Scientist: The target is a PqqD family protein from Runella, possibly a single domain of it.

Target sequence: MDISPTQKFKLSSNQVSSSLDNETIILNHDAGVYYGLDEVGTLVWEQLQQNPATVEELTKVIVEEFDIDESTCENDIKALLKELMDEKLVEPVY

Starting minibinder: SNMFYRYTNELESLKRLERVVKKNENISIEVLKGLIPLLKKRKERLKEAVEIAIKQLGEYKDIIEDFYKKRVKIIDRIIKELEEKLAKQ

Colleague: Every structure and outcome here is a computed prediction, with no experimental confirmation.

Scientist: What happens with N2W+Y7E in the binder?

Colleague: It ranks lower than the starting design, which remains the reference. Binder N2 only grazes target D38, but Y7 forms a backbone hydrogen bond with target Y34 and rests against Y34, Y35 and G36. The variant has no reliable placement. Trading that ring for a charge may be costly, though the bulky tryptophan could also be responsible.

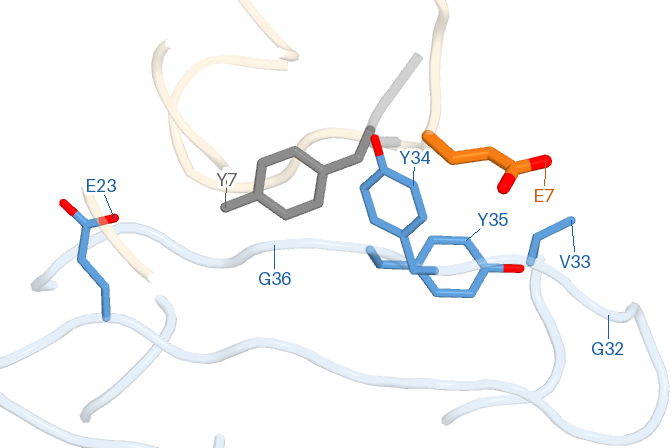
Binder edit Y7E near target Y34, Y35 and G36, with the old side chain gray, the new one orange and target residues blue. In every panel, a dashed line is a polar contact in that particular model; some don't hold up in repeat predictions, and the text doesn't count them.

Scientist: How about R6K+L17F?

Colleague: The modelled interface improves greatly, making this the reference. On the binder's strand, K6 keeps arginine's salt bridge to target E87 and its contacts with V33 and Y35. In the first helix, L17 touches target Y34, whereas F17 also reaches I25. Binder I27 gains contact with I25 too, and N24 replaces Y5 in hydrogen bonding to target E23. Fuller hydrophobic packing is a plausible explanation, but neither edit is isolated.

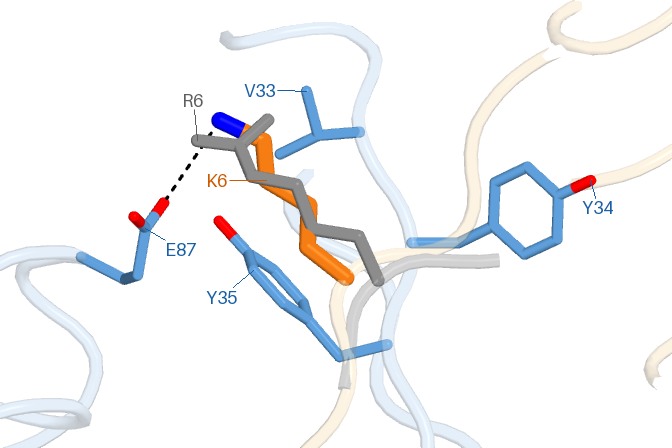
Binder edit R6K with target V33, Y34, Y35 and E87.

Scientist: What does F17Y+L35Q do?

Colleague: It underperforms badly in silico, with no dependable binding position. In the reference, binder F17 and second-helix L35 both lean on target Y34. Each edit adds a polar group to that patch, where shedding water may go uncompensated.

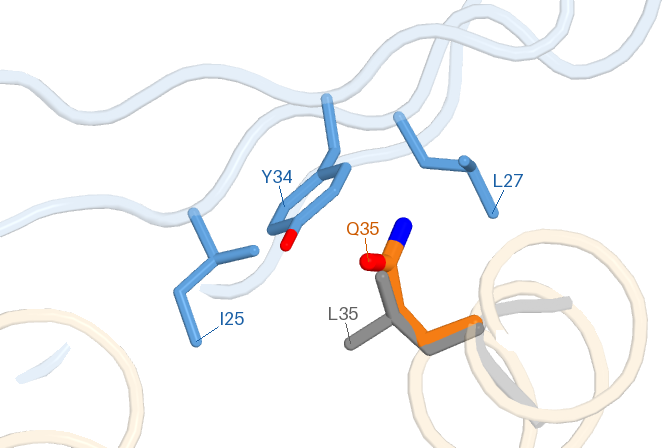
Binder edit L35Q, overlaid on the earlier design's pose, with target I25, L27 and Y34.

Scientist: And I27R alone?

Colleague: That is expected to reduce affinity sharply. Binder I27 lies in the loop between the first two helices, against target I25. With arginine, the binder has no convincing pose, suggesting that a long, charged side chain suits this greasy spot poorly.

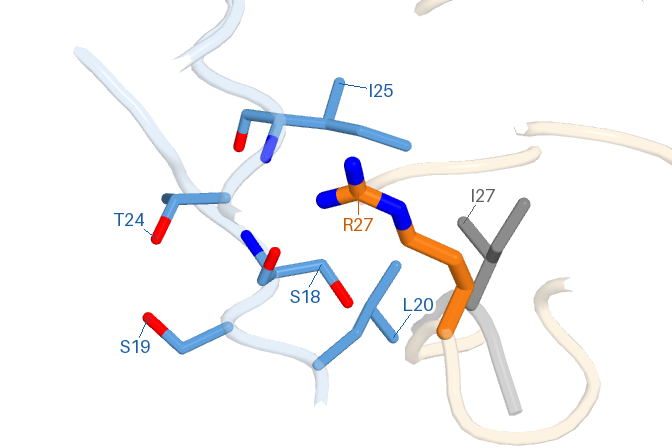
Binder edit I27R, overlaid on the earlier design's pose, near target S18, L20 and I25.

Scientist: Where does L14Q+N26S land?

Colleague: It ranks lower. Binder L14, in the first helix, brushes target Y34, while Q14 makes no lasting contact. At loop position 26, either residue only skims target S18 and L20. These small differences explain little, although leucine might help support the binder's fold.

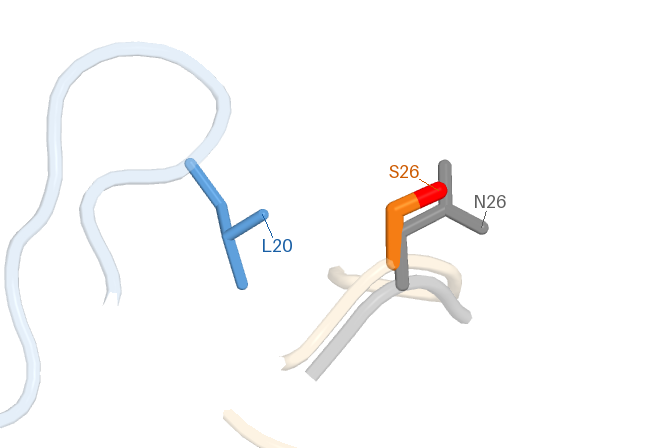
Binder edit N26S beside target L20.

Scientist: What comes of V20I+I27V?

Colleague: The modelled interface deteriorates. Binder V20 touches target E23 and I25, but I20 keeps only E23. Binder position 27 shifts from target I25 to L20. Target E23 also loses its salt bridge to binder K23 and its hydrogen bond to N24, regaining one to Y5, while binder K6 leaves target V33. Both edited positions lose I25, so shape seems to matter even among similar hydrophobic residues.

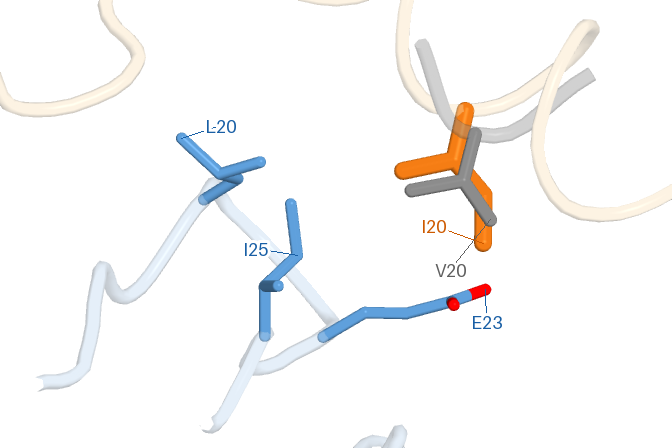
Binder edit V20I with target L20, E23 and I25.

Scientist: How does the step with F4L+K73R fare?

Colleague: It outperforms the reference in silico and replaces it. On the binder's strand, F4 contacts target Y35, L37, L80, E83, L84, E87 and L89. The smaller L4 keeps Y35, L37, E83 and L84, and neighbouring binder M3 gains target G41. Leucine may let this segment settle more comfortably. Position 73, in the third helix, has no persistent target contact either way, but an indirect contribution remains possible.

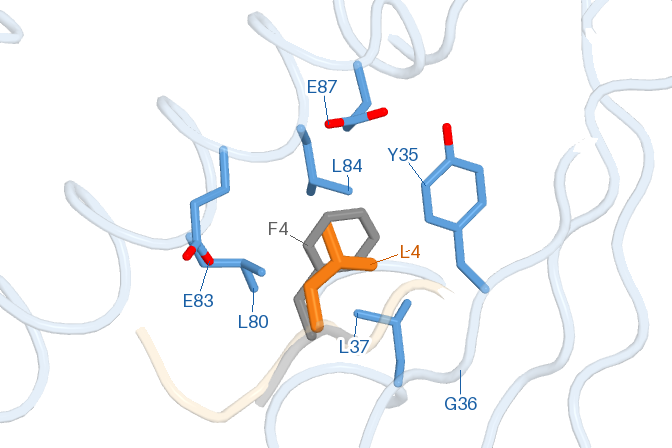
Binder edit F4L among target Y35, L37, L80, E83, L84 and E87.

Scientist: What about S1E+Y7Q?

Colleague: It ranks far lower, and the complex cannot be placed with confidence. Binder S1 hydrogen bonds to target E83, so glutamate there could bring like charges together. Glutamine also removes the binder's Y7 ring from target Y34, Y35 and G36. Either change could account for the loss.

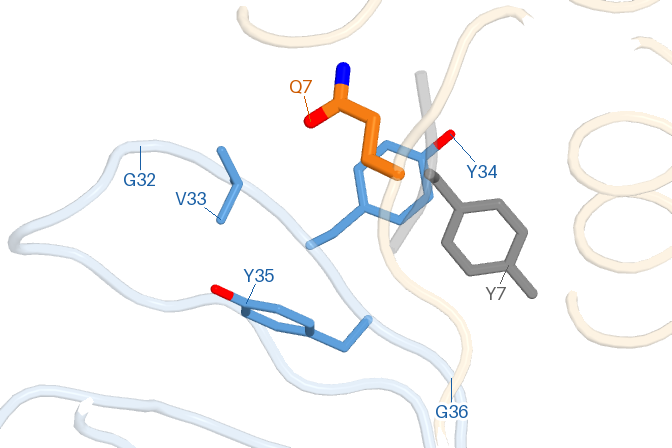
Binder edit Y7Q near target Y34, Y35 and G36.

Scientist: Does S28N change anything?

Colleague: The ranking is essentially level, so the reference keeps serine. Both residues at this binder loop position bond to target S18 through a backbone hydrogen bond. Asparagine adds some packing against S18, to no evident benefit.

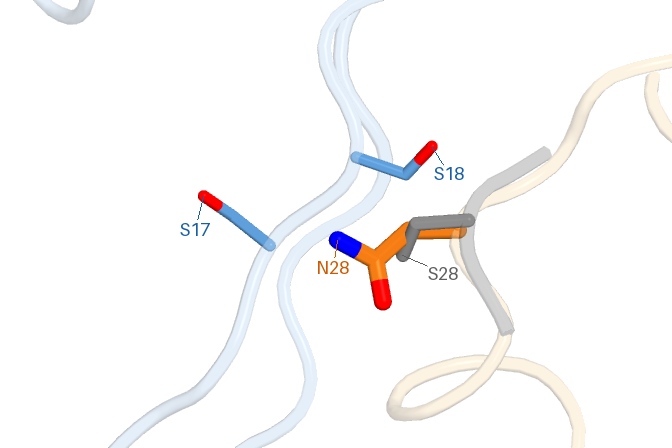
Binder edit S28N beside target S17 and S18.

Scientist: And F17D?

Colleague: It is expected to reduce affinity severely. The binder loses the ring that spans target I25 and Y34, and no trustworthy pose emerges. Aspartate is short and charged, so it probably neither fills that space nor tolerates burial.

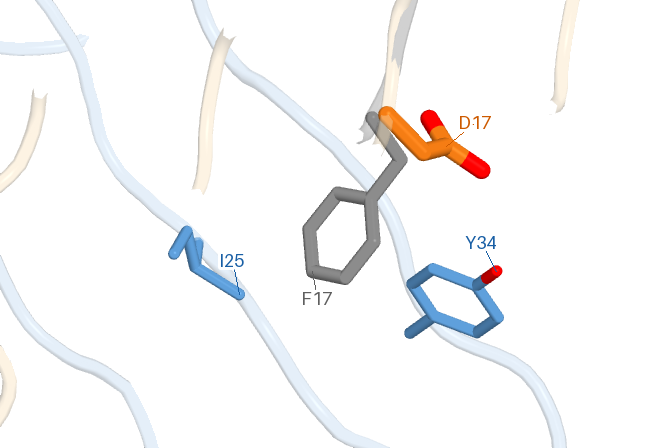
Binder edit F17D, overlaid on the earlier design's pose, with target I25 and Y34.

Scientist: What is the result of F17Y+I27A?

Colleague: The modelled interface deteriorates heavily, leaving the pose uncertain. In the reference, binder I27 now touches both target L20 and I25, and alanine would cover less of them. Tyrosine adds a hydroxyl where binder F17 meets target I25 and Y34. F17Y again accompanies a large loss, but with a partner edit each time, its own effect is unresolved.

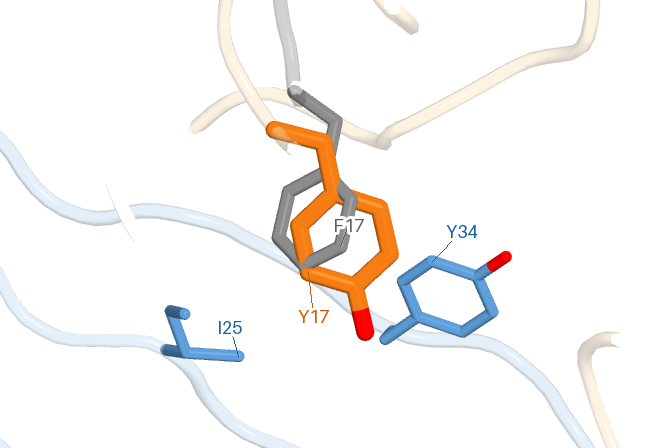
Binder edit F17Y with target I25 and Y34.

Scientist: How does M3H+I27Y compare?

Colleague: It ranks much lower. Binder M3, just before the strand, pairs its backbone with target D38 and lies against D38, V40, G41, D76 and L80. Histidine keeps the pairing and adds a hydrogen bond to D38, but loses G41 and D76. Binder Y27 holds target I25 but loses L20, while binder V20 and N24 let go of target E23. The rings may fit less well than the aliphatic chains they replace.

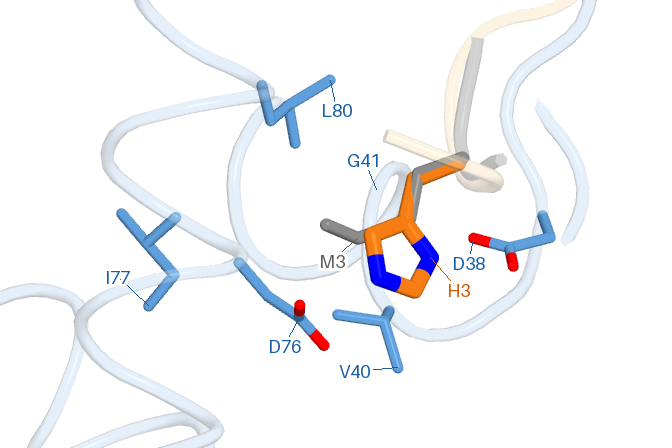
Binder edit M3H with target D38, V40, G41, D76 and L80.

Scientist: What about L57F?

Colleague: It is expected to enhance affinity, and it becomes the reference. Neither leucine nor phenylalanine at this binder loop position stays in touch with the target, so contacts do not explain the gain. An effect on the binder's own packing is conceivable.

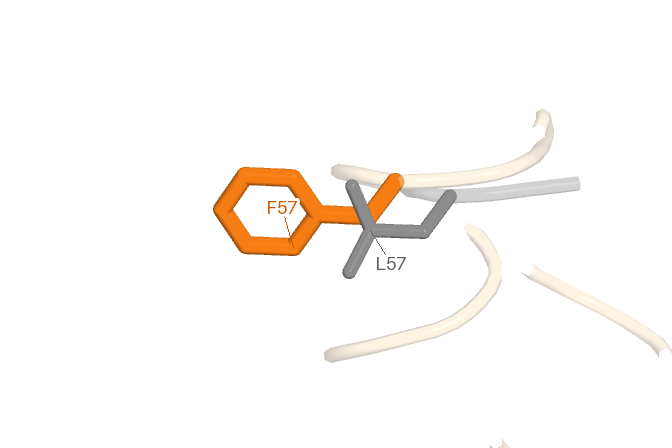
Binder edit L57F, with no target residue near enough to draw.

Scientist: What does S1A+L38Y give?

Colleague: It underperforms by a wide margin in silico. Binder S1 touches target A79 and hydrogen bonds to E83, whereas alanine loses these and merely grazes D76. In the second helix, binder L38 covers target G32, V33 and Y34. Tyrosine gains a hydrogen bond to G32's backbone but gives up V33. Binder Y5 adds packing on target G36 and L37, while N24 loses its bond to target E23. The new contacts apparently fail to offset the losses.

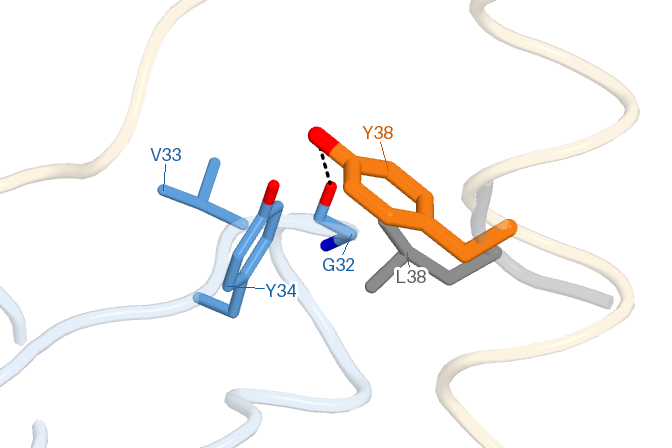
Binder edit L38Y with target G32, V33 and Y34.

Scientist: And M3L?

Colleague: It ranks about the same, so methionine stays. Binder L3 preserves the backbone bond to target D38 and the packing on D38, V40, D76 and L80. It loses G41, and binder E30 leaves target V16, at no clear cost. Either hydrophobic chain seems adequate.

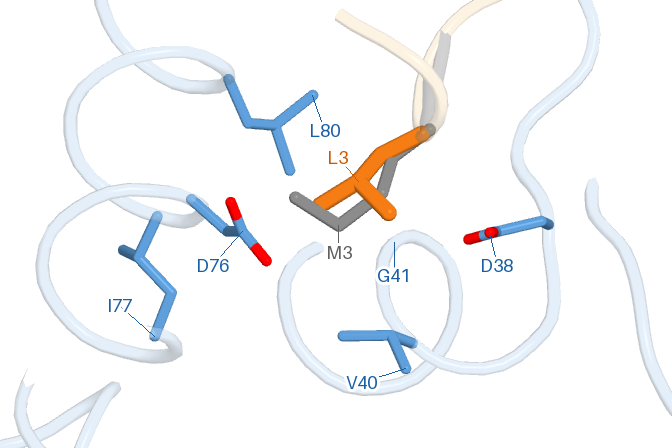
Binder edit M3L with target D38, V40, G41, D76 and L80.

Scientist: How does L4Y+L38S do?

Colleague: The modelled interface deteriorates drastically, and no credible pose remains. Tyrosine brings bulk and a hydroxyl to where binder L4 meets target Y35, L37, E83 and L84. Phenylalanine is accommodated there in earlier designs, so size alone is an unlikely cause. Serine, meanwhile, removes binder L38's hydrophobic cover over target V33 and Y34. The two effects cannot be separated.

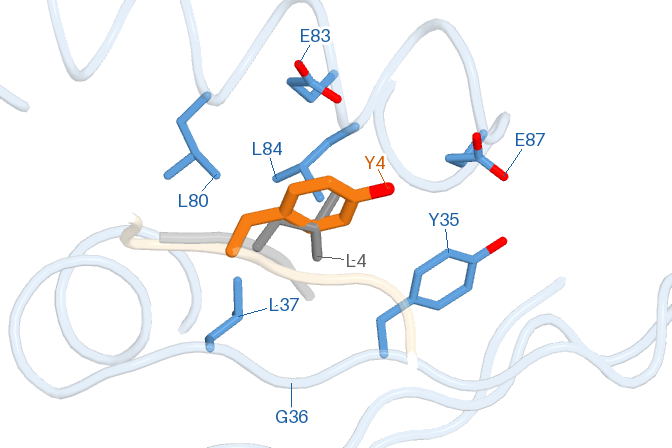
Binder edit L4Y among target Y35, L37, L80, E83 and L84.

Scientist: What happens with F17S?

Colleague: It ranks far lower. Binder S17 still touches target Y34 and even hydrogen bonds to it, but no longer reaches I25. Binder V20 and N24 also lose target E23, and I27 loses target L20. The ring seems to support the surrounding interface in a way that a small polar residue cannot.

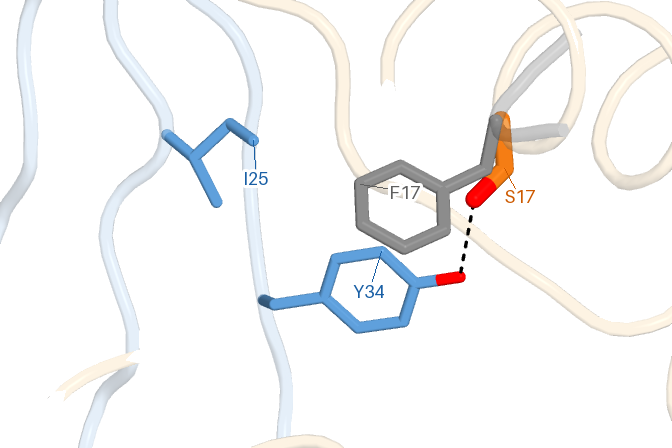
Binder edit F17S with target I25 and Y34.

Scientist: Which design is best overall?

Colleague: The one carrying F4L+R6K+L17F+L57F+K73R, which ranks far higher than the start and has a confidently predicted interface.

Final sequence: SNMLYKYTNELESLKRFERVVKKNENISIEVLKGLIPLLKKRKERLKEAVEIAIKQFGEYKDIIEDFYKKRVRIIDRIIKELEEKLAKQ

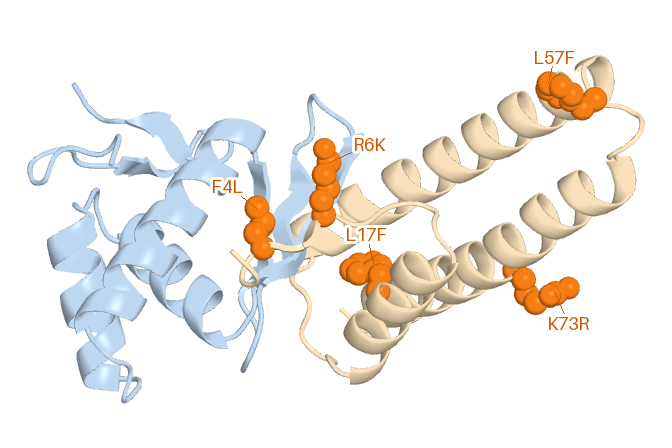
The final complex, with the target pale blue, the binder pale orange and side chains that differ from the start as orange spheres.

Scientist: So what does this target want from a binder?

Colleague: The predictions favor an extended segment, with binder positions 3, 5 and 7 pairing their backbones with target D38, G36 and Y34. Along it, the better designs have a small hydrogen-bonding serine at 1 for target E83, methionine or leucine at 3, leucine at 4, a positive side chain at 6 for target E87, and tyrosine at 7.

They also favor hydrophobic cover over target L20, I25 and Y34, from binder F17, V20, I27, L35 and L38, with binder K23 and N24 supplying polar partners for target E23. Binder position 28 accepts serine or asparagine, and phenylalanine at 57 helps without direct contact.

The clearest things to avoid are aspartate or serine at binder position 17 and arginine at 27, since each is tested alone. Paired edits also caution against polar replacements at 35 and 38, reshaping 20 and 27, or removing the ring at 7. In these models, an added hydrogen bond does not make up for lost hydrophobic fit.